Client: My target is a DUF4325 domain-containing protein from Gammaproteobacteria, possibly just one domain of it.

Target sequence: MITRLVASLMKTLKIGSEFSKVPRGRYRTDGTASGERFREDFLRKRLSLLSAGEKLQIVIDDDVEGYGSSFLVEGFAGMVKYGYMHANELLSKIEIKIY

Starting antibody Fv: VH: QVQLKQSGPGLVQPSQSLSITCTVSGFSLSSAVIHWVRQSPGKGLEWLGLILNEDFPVYSPAFISRLSISEDNSKSQVFFKMNSLQADDTAIYFCARDVLIGGDAVLAYWGQGTSVTVSS VL: DIVMTQSQKFMSTTVGDRVSITCKASQNIESYLAWYQQKPGQSPKLLIYSASTRFTGVPDRFTGSGSGTDFTLTISNMQSEDLADYFCQQNYRRRSLTFGGGTKLEIK

A model of the two together, with the target as the first chain:
Amino acid sequence: MITRLVASLMKTLKIGSEFSKVPRGRYRTDGTASGERFREDFLRKRLSLLSAGEKLQIVIDDDVEGYGSSFLVEGFAGMVKYGYMHANELLSKIEIKIY
Amino acid sequence: QVQLKQSGPGLVQPSQSLSITCTVSGFSLSSAVIHWVRQSPGKGLEWLGLILNEDFPVYSPAFISRLSISEDNSKSQVFFKMNSLQADDTAIYFCARDVLIGGDAVLAYWGQGTSVTVSS
Amino acid sequence: DIVMTQSQKFMSTTVGDRVSITCKASQNIESYLAWYQQKPGQSPKLLIYSASTRFTGVPDRFTGSGSGTDFTLTISNMQSEDLADYFCQQNYRRRSLTFGGGTKLEIK
Repeated sequence: MITRLVASLMKTLKIGSEFSKVPRGRYRTDGTASGERFREDFLRKRLSLLSAGEKLQIVIDDDVEGYGSSFLVEGFAGMVKYGYMHANELLSKIEIKIY
Repeated sequence: QVQLKQSGPGLVQPSQSLSITCTVSGFSLSSAVIHWVRQSPGKGLEWLGLILNEDFPVYSPAFISRLSISEDNSKSQVFFKMNSLQADDTAIYFCARDVLIGGDAVLAYWGQGTSVTVSS
Repeated sequence: DIVMTQSQKFMSTTVGDRVSITCKASQNIESYLAWYQQKPGQSPKLLIYSASTRFTGVPDRFTGSGSGTDFTLTISNMQSEDLADYFCQQNYRRRSLTFGGGTKLEIK
């Protein structure tokens, strides 16, 4: 029971609760809620926990006030831009959730 | 340059706790994943767990009941604690940095190791 | 747990030879396999990841091959500094990494 709950949390990233209610900006120099910080400190790390065939559920509507376009591009597309993985691989490993 | 330097006691009495500090330099813990691995003659290399950030340790099922991993980003330190040590916990304990290549777990940088002997 | 088996605990060789170290996984792990070198008194050193990709600075005489359950680390033109233990490690299960028992390479 407790082990099952912990495993569920390991595969879910709630941007609002875990990162910021106001994600915006591109680079760390733009502030603490930037796409760069999200990518490097949260997304890359959480993807590293996925065993083969698993997906990371990314909850985007967890009381987030709004998303900056620069945040979304640098946060997610930055995974491909900086050579961390191919686009097809990234898309196969994440699932966007809206409530 | 990337370095992981380990500290902690080398001799531990049975049923006591082991505490090791891994101090890192040349990179930020905020963007790093640190693993713990031990090595003994009888069991070889064993993965113990990892830490993603201050709120997110992950433990091997074999050790989850007696292992605690934490970190302090402001000090660039990762803390390893294991309770209820017995003789077969005698090993060299390592911290190691995962470089997160393509989402693979790649332990490219290792601490020097902490030799731990559990004596009666 | 995924069991990683290195059937040869010791292997003897000579400088200039070609040496192959094998590793077998108890189930299909695709290409999620790394190789490490460990010299006496030192920490493990990453050689190969993703079954066949050399880590930065690793000489090209080290070649990884295989997929699925059967993997091989090949050292061509064996050098005296290659005297070490060699370990395979699966990362197919990211939250329960396991290692092979090791193969000690000895020079005659």

Where is the site?

Consultant: It centres on the helix from Glu40 to Leu49 and the following loop, flanked by Met10 and Tyr84. Binder residues carry H: or L:, target residues have no prefix, and numbering is sequential along each chain. All structures and binding effects here are computed, not measured.

Client: The first step is H:S31K/H:L52M. H:Ser31 rests against Glu40, while H:Leu52 touches Lys45 and Leu49 and hydrogen-bonds to Lys45 through its backbone.

Consultant: The pair is predicted to impair binding severely. No reliable pose emerges, so the cause is unclear.

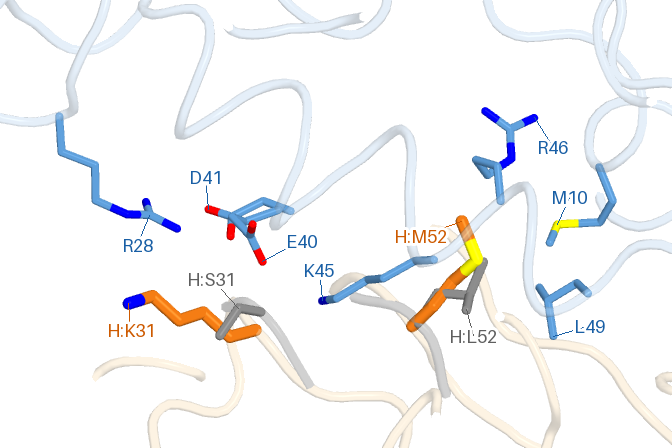
H:S31K/H:L52M near Glu40, Lys45 and Leu49, with old side chains gray, new ones orange and target residues blue. Only one of the repeated predictions is pictured each time, with dashes for its possible hydrogen bonds; some don't hold up in repeat predictions, and the text doesn't count them.

Client: What about L:Y92R/L:R95T? L:Tyr92 lies against Ala52, sharing a backbone hydrogen bond. L:Arg95 touches Met10, bonds to Leu49's backbone and forms a salt bridge with Glu54.

Consultant: Predicted binding is greatly impaired. L:Arg92 still touches Ala52 without the bond, and L:Thr95 only grazes Leu49. Short, neutral threonine cannot replace the salt bridge, which probably contributes.

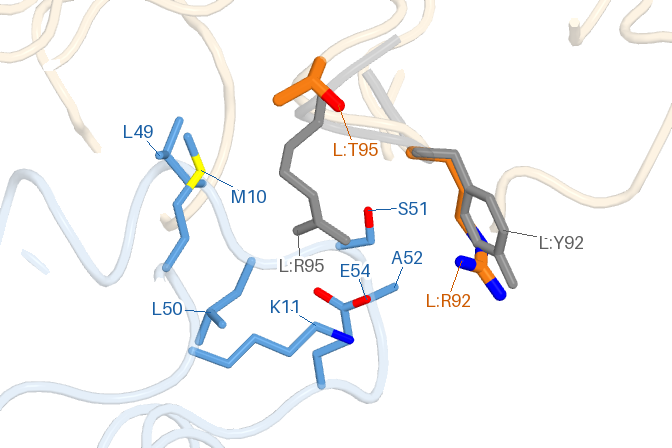
L:Y92R/L:R95T with Leu49, Ala52 and Glu54.

Client: And H:S31Y/H:L52G, at the positions facing Glu40, Lys45 and Leu49?

Consultant: This is predicted to impair binding heavily, leaving no dependable pose. Tyrosine may crowd the helix, or glycine may remove needed packing.

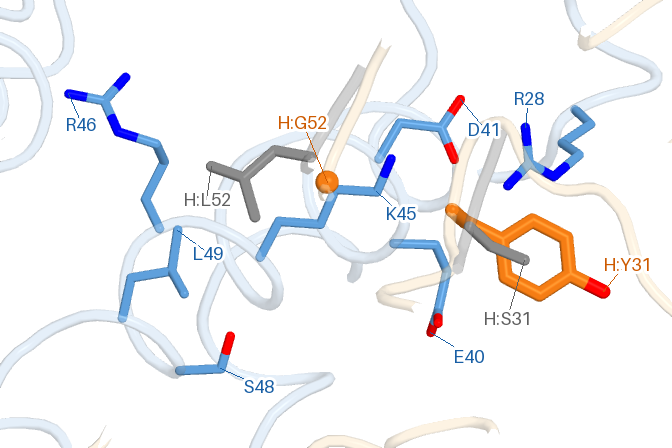
H:S31Y/H:L52G near Glu40, Lys45 and Leu49.

Client: H:S31T/H:L50H changes the serine by Glu40 and a leucine touching Leu49.

Consultant: A large impairment is predicted, again without a trustworthy pose. Polar histidine may suit Leu49 poorly, though threonine could also be responsible.

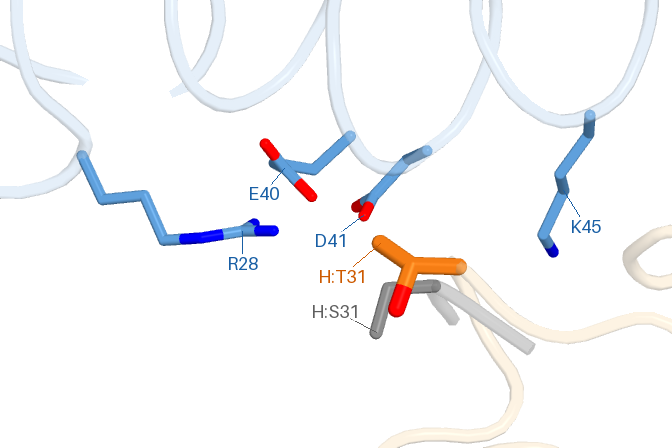
H:S31T laid onto the earlier design's pose, near Glu40 and Lys45.

Client: Next is H:G103R/L:R95M. The glycine brushes Tyr84 and Met85, and the arginine pairs with Glu54.

Consultant: Together they are predicted to impair binding. H:Arg103 approaches the like-charged Lys93, and L:Met95 merely skims Met10. Repulsion and the missing salt bridge are both plausible causes.

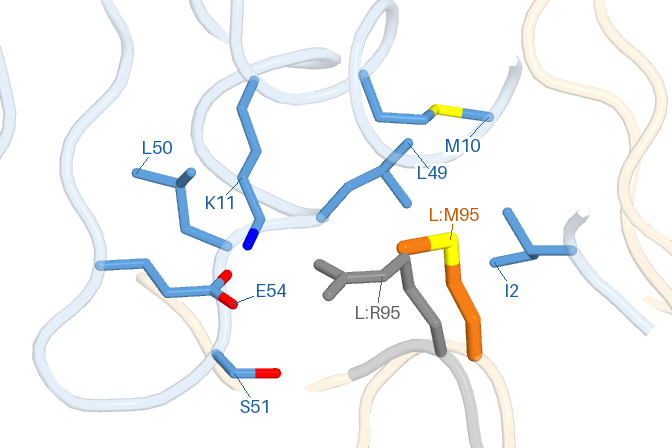
L:R95M with Met10, Leu49 and Glu54.

Client: How does H:V33I/H:F56Q fare? H:Val33 touches Lys45, and H:Phe56 lies against Met10, Arg46 and Leu49.

Consultant: Predicted binding is essentially unchanged. H:Gln56 makes only faint contact, but H:Ile33 reaches Leu49 and H:Leu52 picks up Met10 and Arg46, perhaps compensating. We keep the starting sequence as the working design.

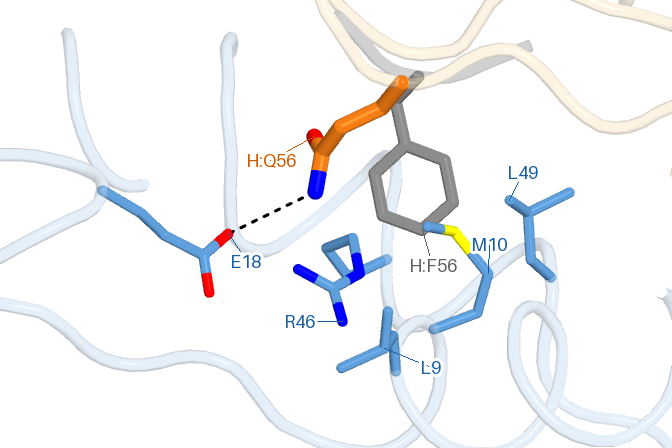
H:F56Q with Met10, Arg46 and Leu49.

Client: Consider H:G102L/H:G103M. H:Gly102 shares a backbone hydrogen bond with Tyr84, which its neighbour just brushes.

Consultant: Binding is predicted to stay about level. H:Leu102 retains the bond, which needs no particular side chain. H:Met103 settles against Arg44, Leu47, Ser48 and Met85, apparently for no net gain, and neither substitution is kept.

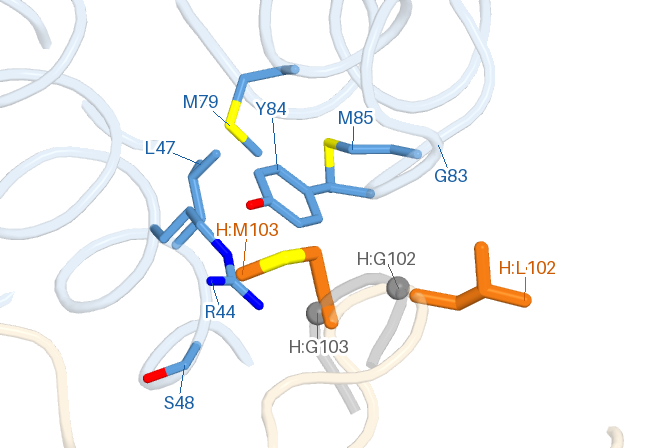
H:G102L/H:G103M with Arg44, Leu47, Tyr84 and Met85.

Client: What of H:V33K/L:R94I? The valine touches Lys45. L:Arg94 runs along Leu49, Leu50 and Ser51, bonding to Ser48's backbone and, through its own backbone, to Ser51.

Consultant: They are predicted to impair binding sharply, and the pose is uncertain. Lysine may repel Lys45, while isoleucine's side chain cannot hydrogen-bond.

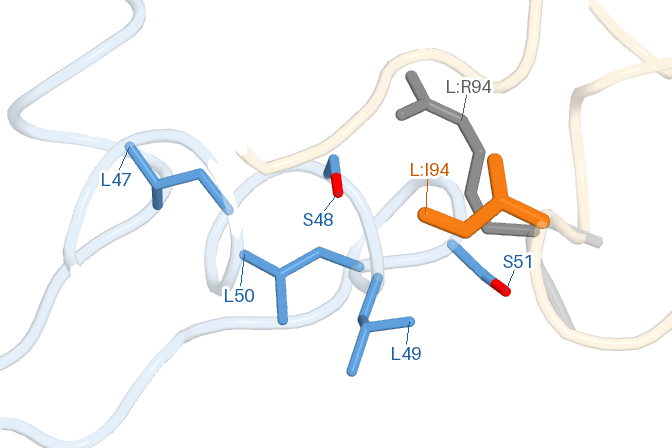
L:R94I laid onto the earlier design's pose, near Ser48, Leu49 and Ser51.

Client: Then H:L29F/H:F56I. H:Leu29's backbone bonds to Lys45, and H:Phe56 covers Met10, Arg46 and Leu49.

Consultant: This step is predicted to impair binding. H:Phe29 has no stable target contact, and H:Ile56 only grazes Leu5. Since glutamine was tolerated at H:56 in another pairing, losing the ring may not be the whole explanation.

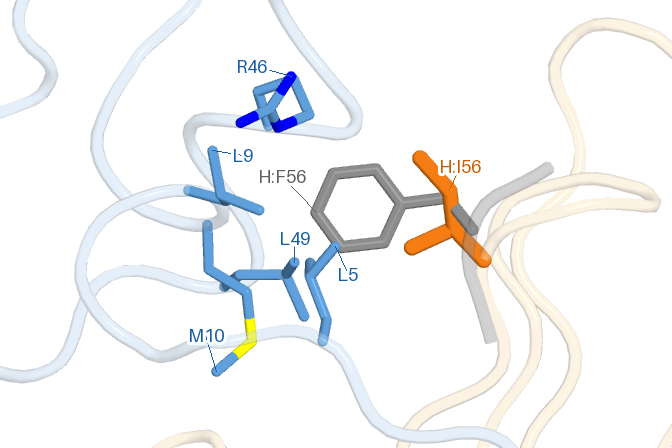
H:F56I with Leu5, Met10 and Leu49.

Client: L:Y92W/L:R94V replaces the residues holding Ala52 and the stretch from Ser48 to Ser51.

Consultant: The prediction is strongly impaired binding. L:Trp92 bonds through its backbone to Arg4, and L:Val94 meets Arg4 and Leu5. This binder loop seems to have lost its original anchorage, possibly for want of arginine's reach.

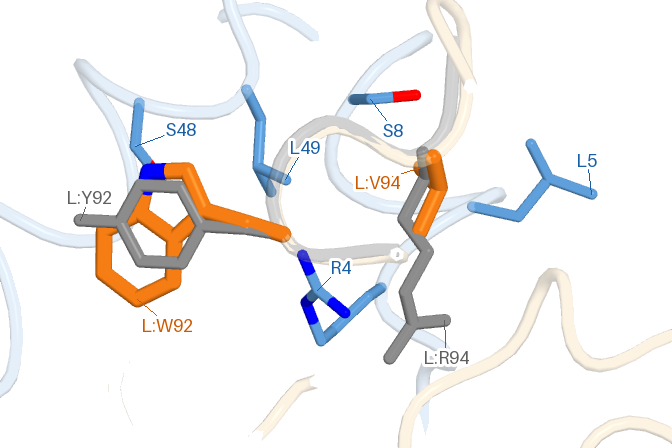
L:Y92W/L:R94V near Arg4 and Leu5, with the old binder laid onto the new pose.

Client: And H:S30T/H:D98L? H:Ser30 hydrogen-bonds to Asp41 and, by its backbone, to Lys45. H:Asp98 has no lasting target contact.

Consultant: This pair is predicted to improve binding and enters the working design. H:Thr30 keeps serine's bonds, H:Leu98 meets Ser48, and H:Val33 gains Leu49, although H:Leu29 and H:Ala32 release Lys45. Better packing or removal of an acid near the interface may help, but neither substitution is isolated.

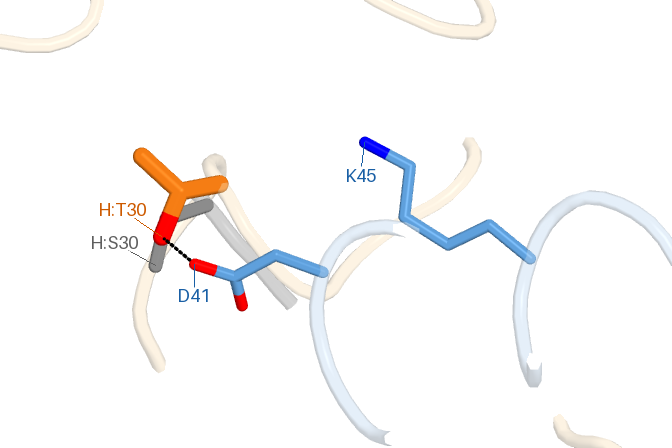
H:S30T with Asp41 and Lys45.

Client: Now L:E30R/L:F55Y. L:Glu30 skims Ala52, and L:Phe55 makes no consistent target contact.

Consultant: Binding is predicted to improve, so both join the working design. Neither gains a contact. Elsewhere, H:Ser31's backbone bonds to Arg44 and L:Arg95 regains Met10, while H:Thr30 loses Asp41. The effect may be indirect, as the substituted residues' contacts do not explain it.

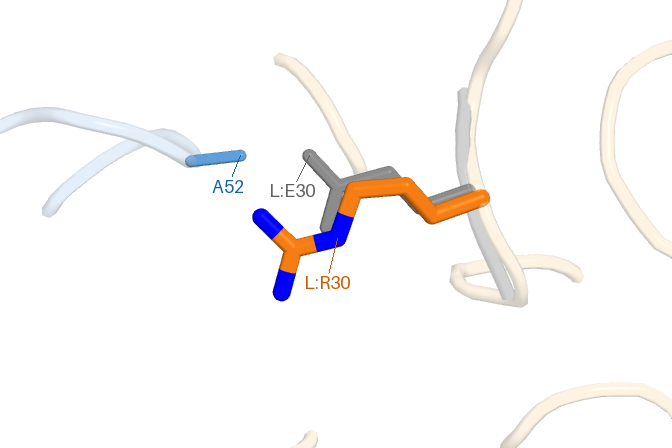
L:E30R beside Ala52.

Client: What happens with H:L52D/L:R95N? The leucine lies against Lys45 and Leu49, and the arginine engages Met10, Leu49 and Glu54.

Consultant: It is predicted to impair binding markedly. The pose shifts. H:Asp52 keeps the backbone bond to Lys45 but no longer packs against it, and L:Asn95 only brushes Ser51. An acid beside Leu49 and the lost salt bridge could both be costly.

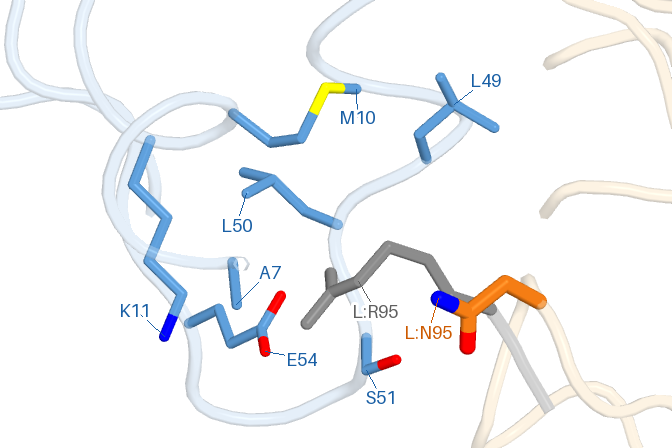
L:R95N with Leu49, Ser51 and Glu54.

Client: How about H:F56Q/H:G103E? In the working design, H:Phe56 touches Val6, Leu9 and Met10, and H:Gly103 shares a backbone bond with Tyr84.

Consultant: Impaired binding is predicted. H:Gln56 retains just Met10, while H:Glu103 loses the Tyr84 bond and sits against Lys93 and the like-charged Glu89. Glutamine's earlier tolerance casts suspicion on glutamate, though the background differs.

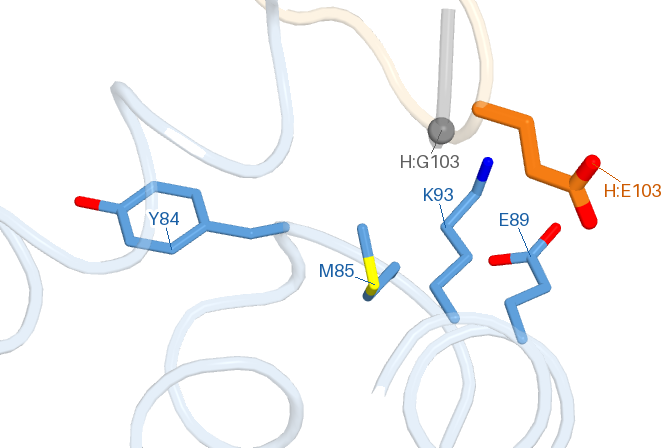
H:G103E with Tyr84, Glu89 and Lys93.

Client: And H:L98S/L:R93L? H:Leu98 touches Ser48, and L:Arg93 grazes Ser51.

Consultant: Little change in binding is predicted, and neither is adopted. H:Ser98 loses Ser48, L:Leu93 still grazes Ser51, and H:Thr30 recovers Asp41. Leucine's packing therefore looks dispensable, hinting that removing aspartate may matter more.

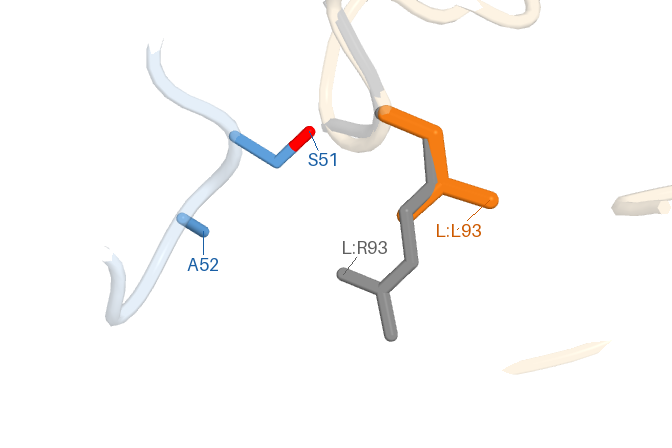
L:R93L with Ser51 and Ala52.

Client: Which design comes out best?

Consultant: The one carrying H:S30T/H:D98L/L:E30R/L:F55Y. It is predicted to bind far better than the start, with a confidently modelled interface.

Final sequences: VH: QVQLKQSGPGLVQPSQSLSITCTVSGFSLTSAVIHWVRQSPGKGLEWLGLILNEDFPVYSPAFISRLSISEDNSKSQVFFKMNSLQADDTAIYFCARLVLIGGDAVLAYWGQGTSVTVSS VL: DIVMTQSQKFMSTTVGDRVSITCKASQNIRSYLAWYQQKPGQSPKLLIYSASTRYTGVPDRFTGSGSGTDFTLTISNMQSEDLADYFCQQNYRRRSLTFGGGTKLEIK

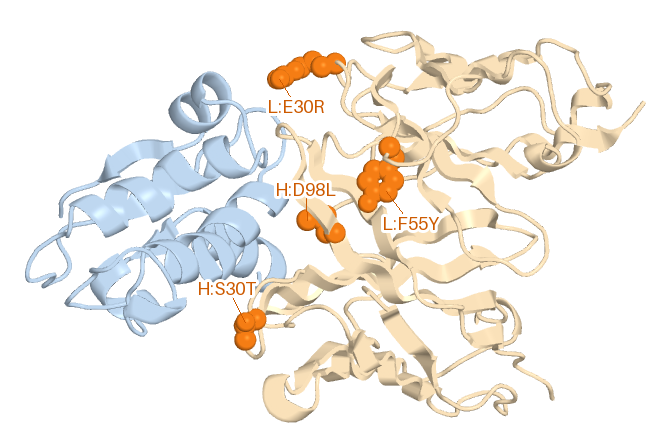
The final complex, with the target pale blue, the binder pale orange and side chains that differ from the start as orange spheres.

Client: So what does this target want?

Consultant: The predictions favor nonpolar side chains around Leu49 and the stem of Lys45, supplied by H:Val33, H:Leu50 and H:Leu52, with H:Phe56 more replaceable beside Met10. They favor long, hydrogen-bonding arginines at L:94 and L:95, reaching the Ser48 and Leu49 backbones and Glu54, and L:Tyr92 against Ala52. H:Thr30 and a small H:Ser31 hold the helix through backbone bonds, H:Leu100 packs against Arg44 and Tyr84, and the backbones at H:102 and H:103 bond to Tyr84.

They also favor an uncharged H:98 and the L:Arg30/L:Tyr55 pair. Avoid shortening the arginines at L:94 and L:95, enlarging H:Ser31, putting polar or charged groups into the packing around Leu49, or placing either charge at H:103. Because every step pairs substitutions, these individual preferences remain inferences.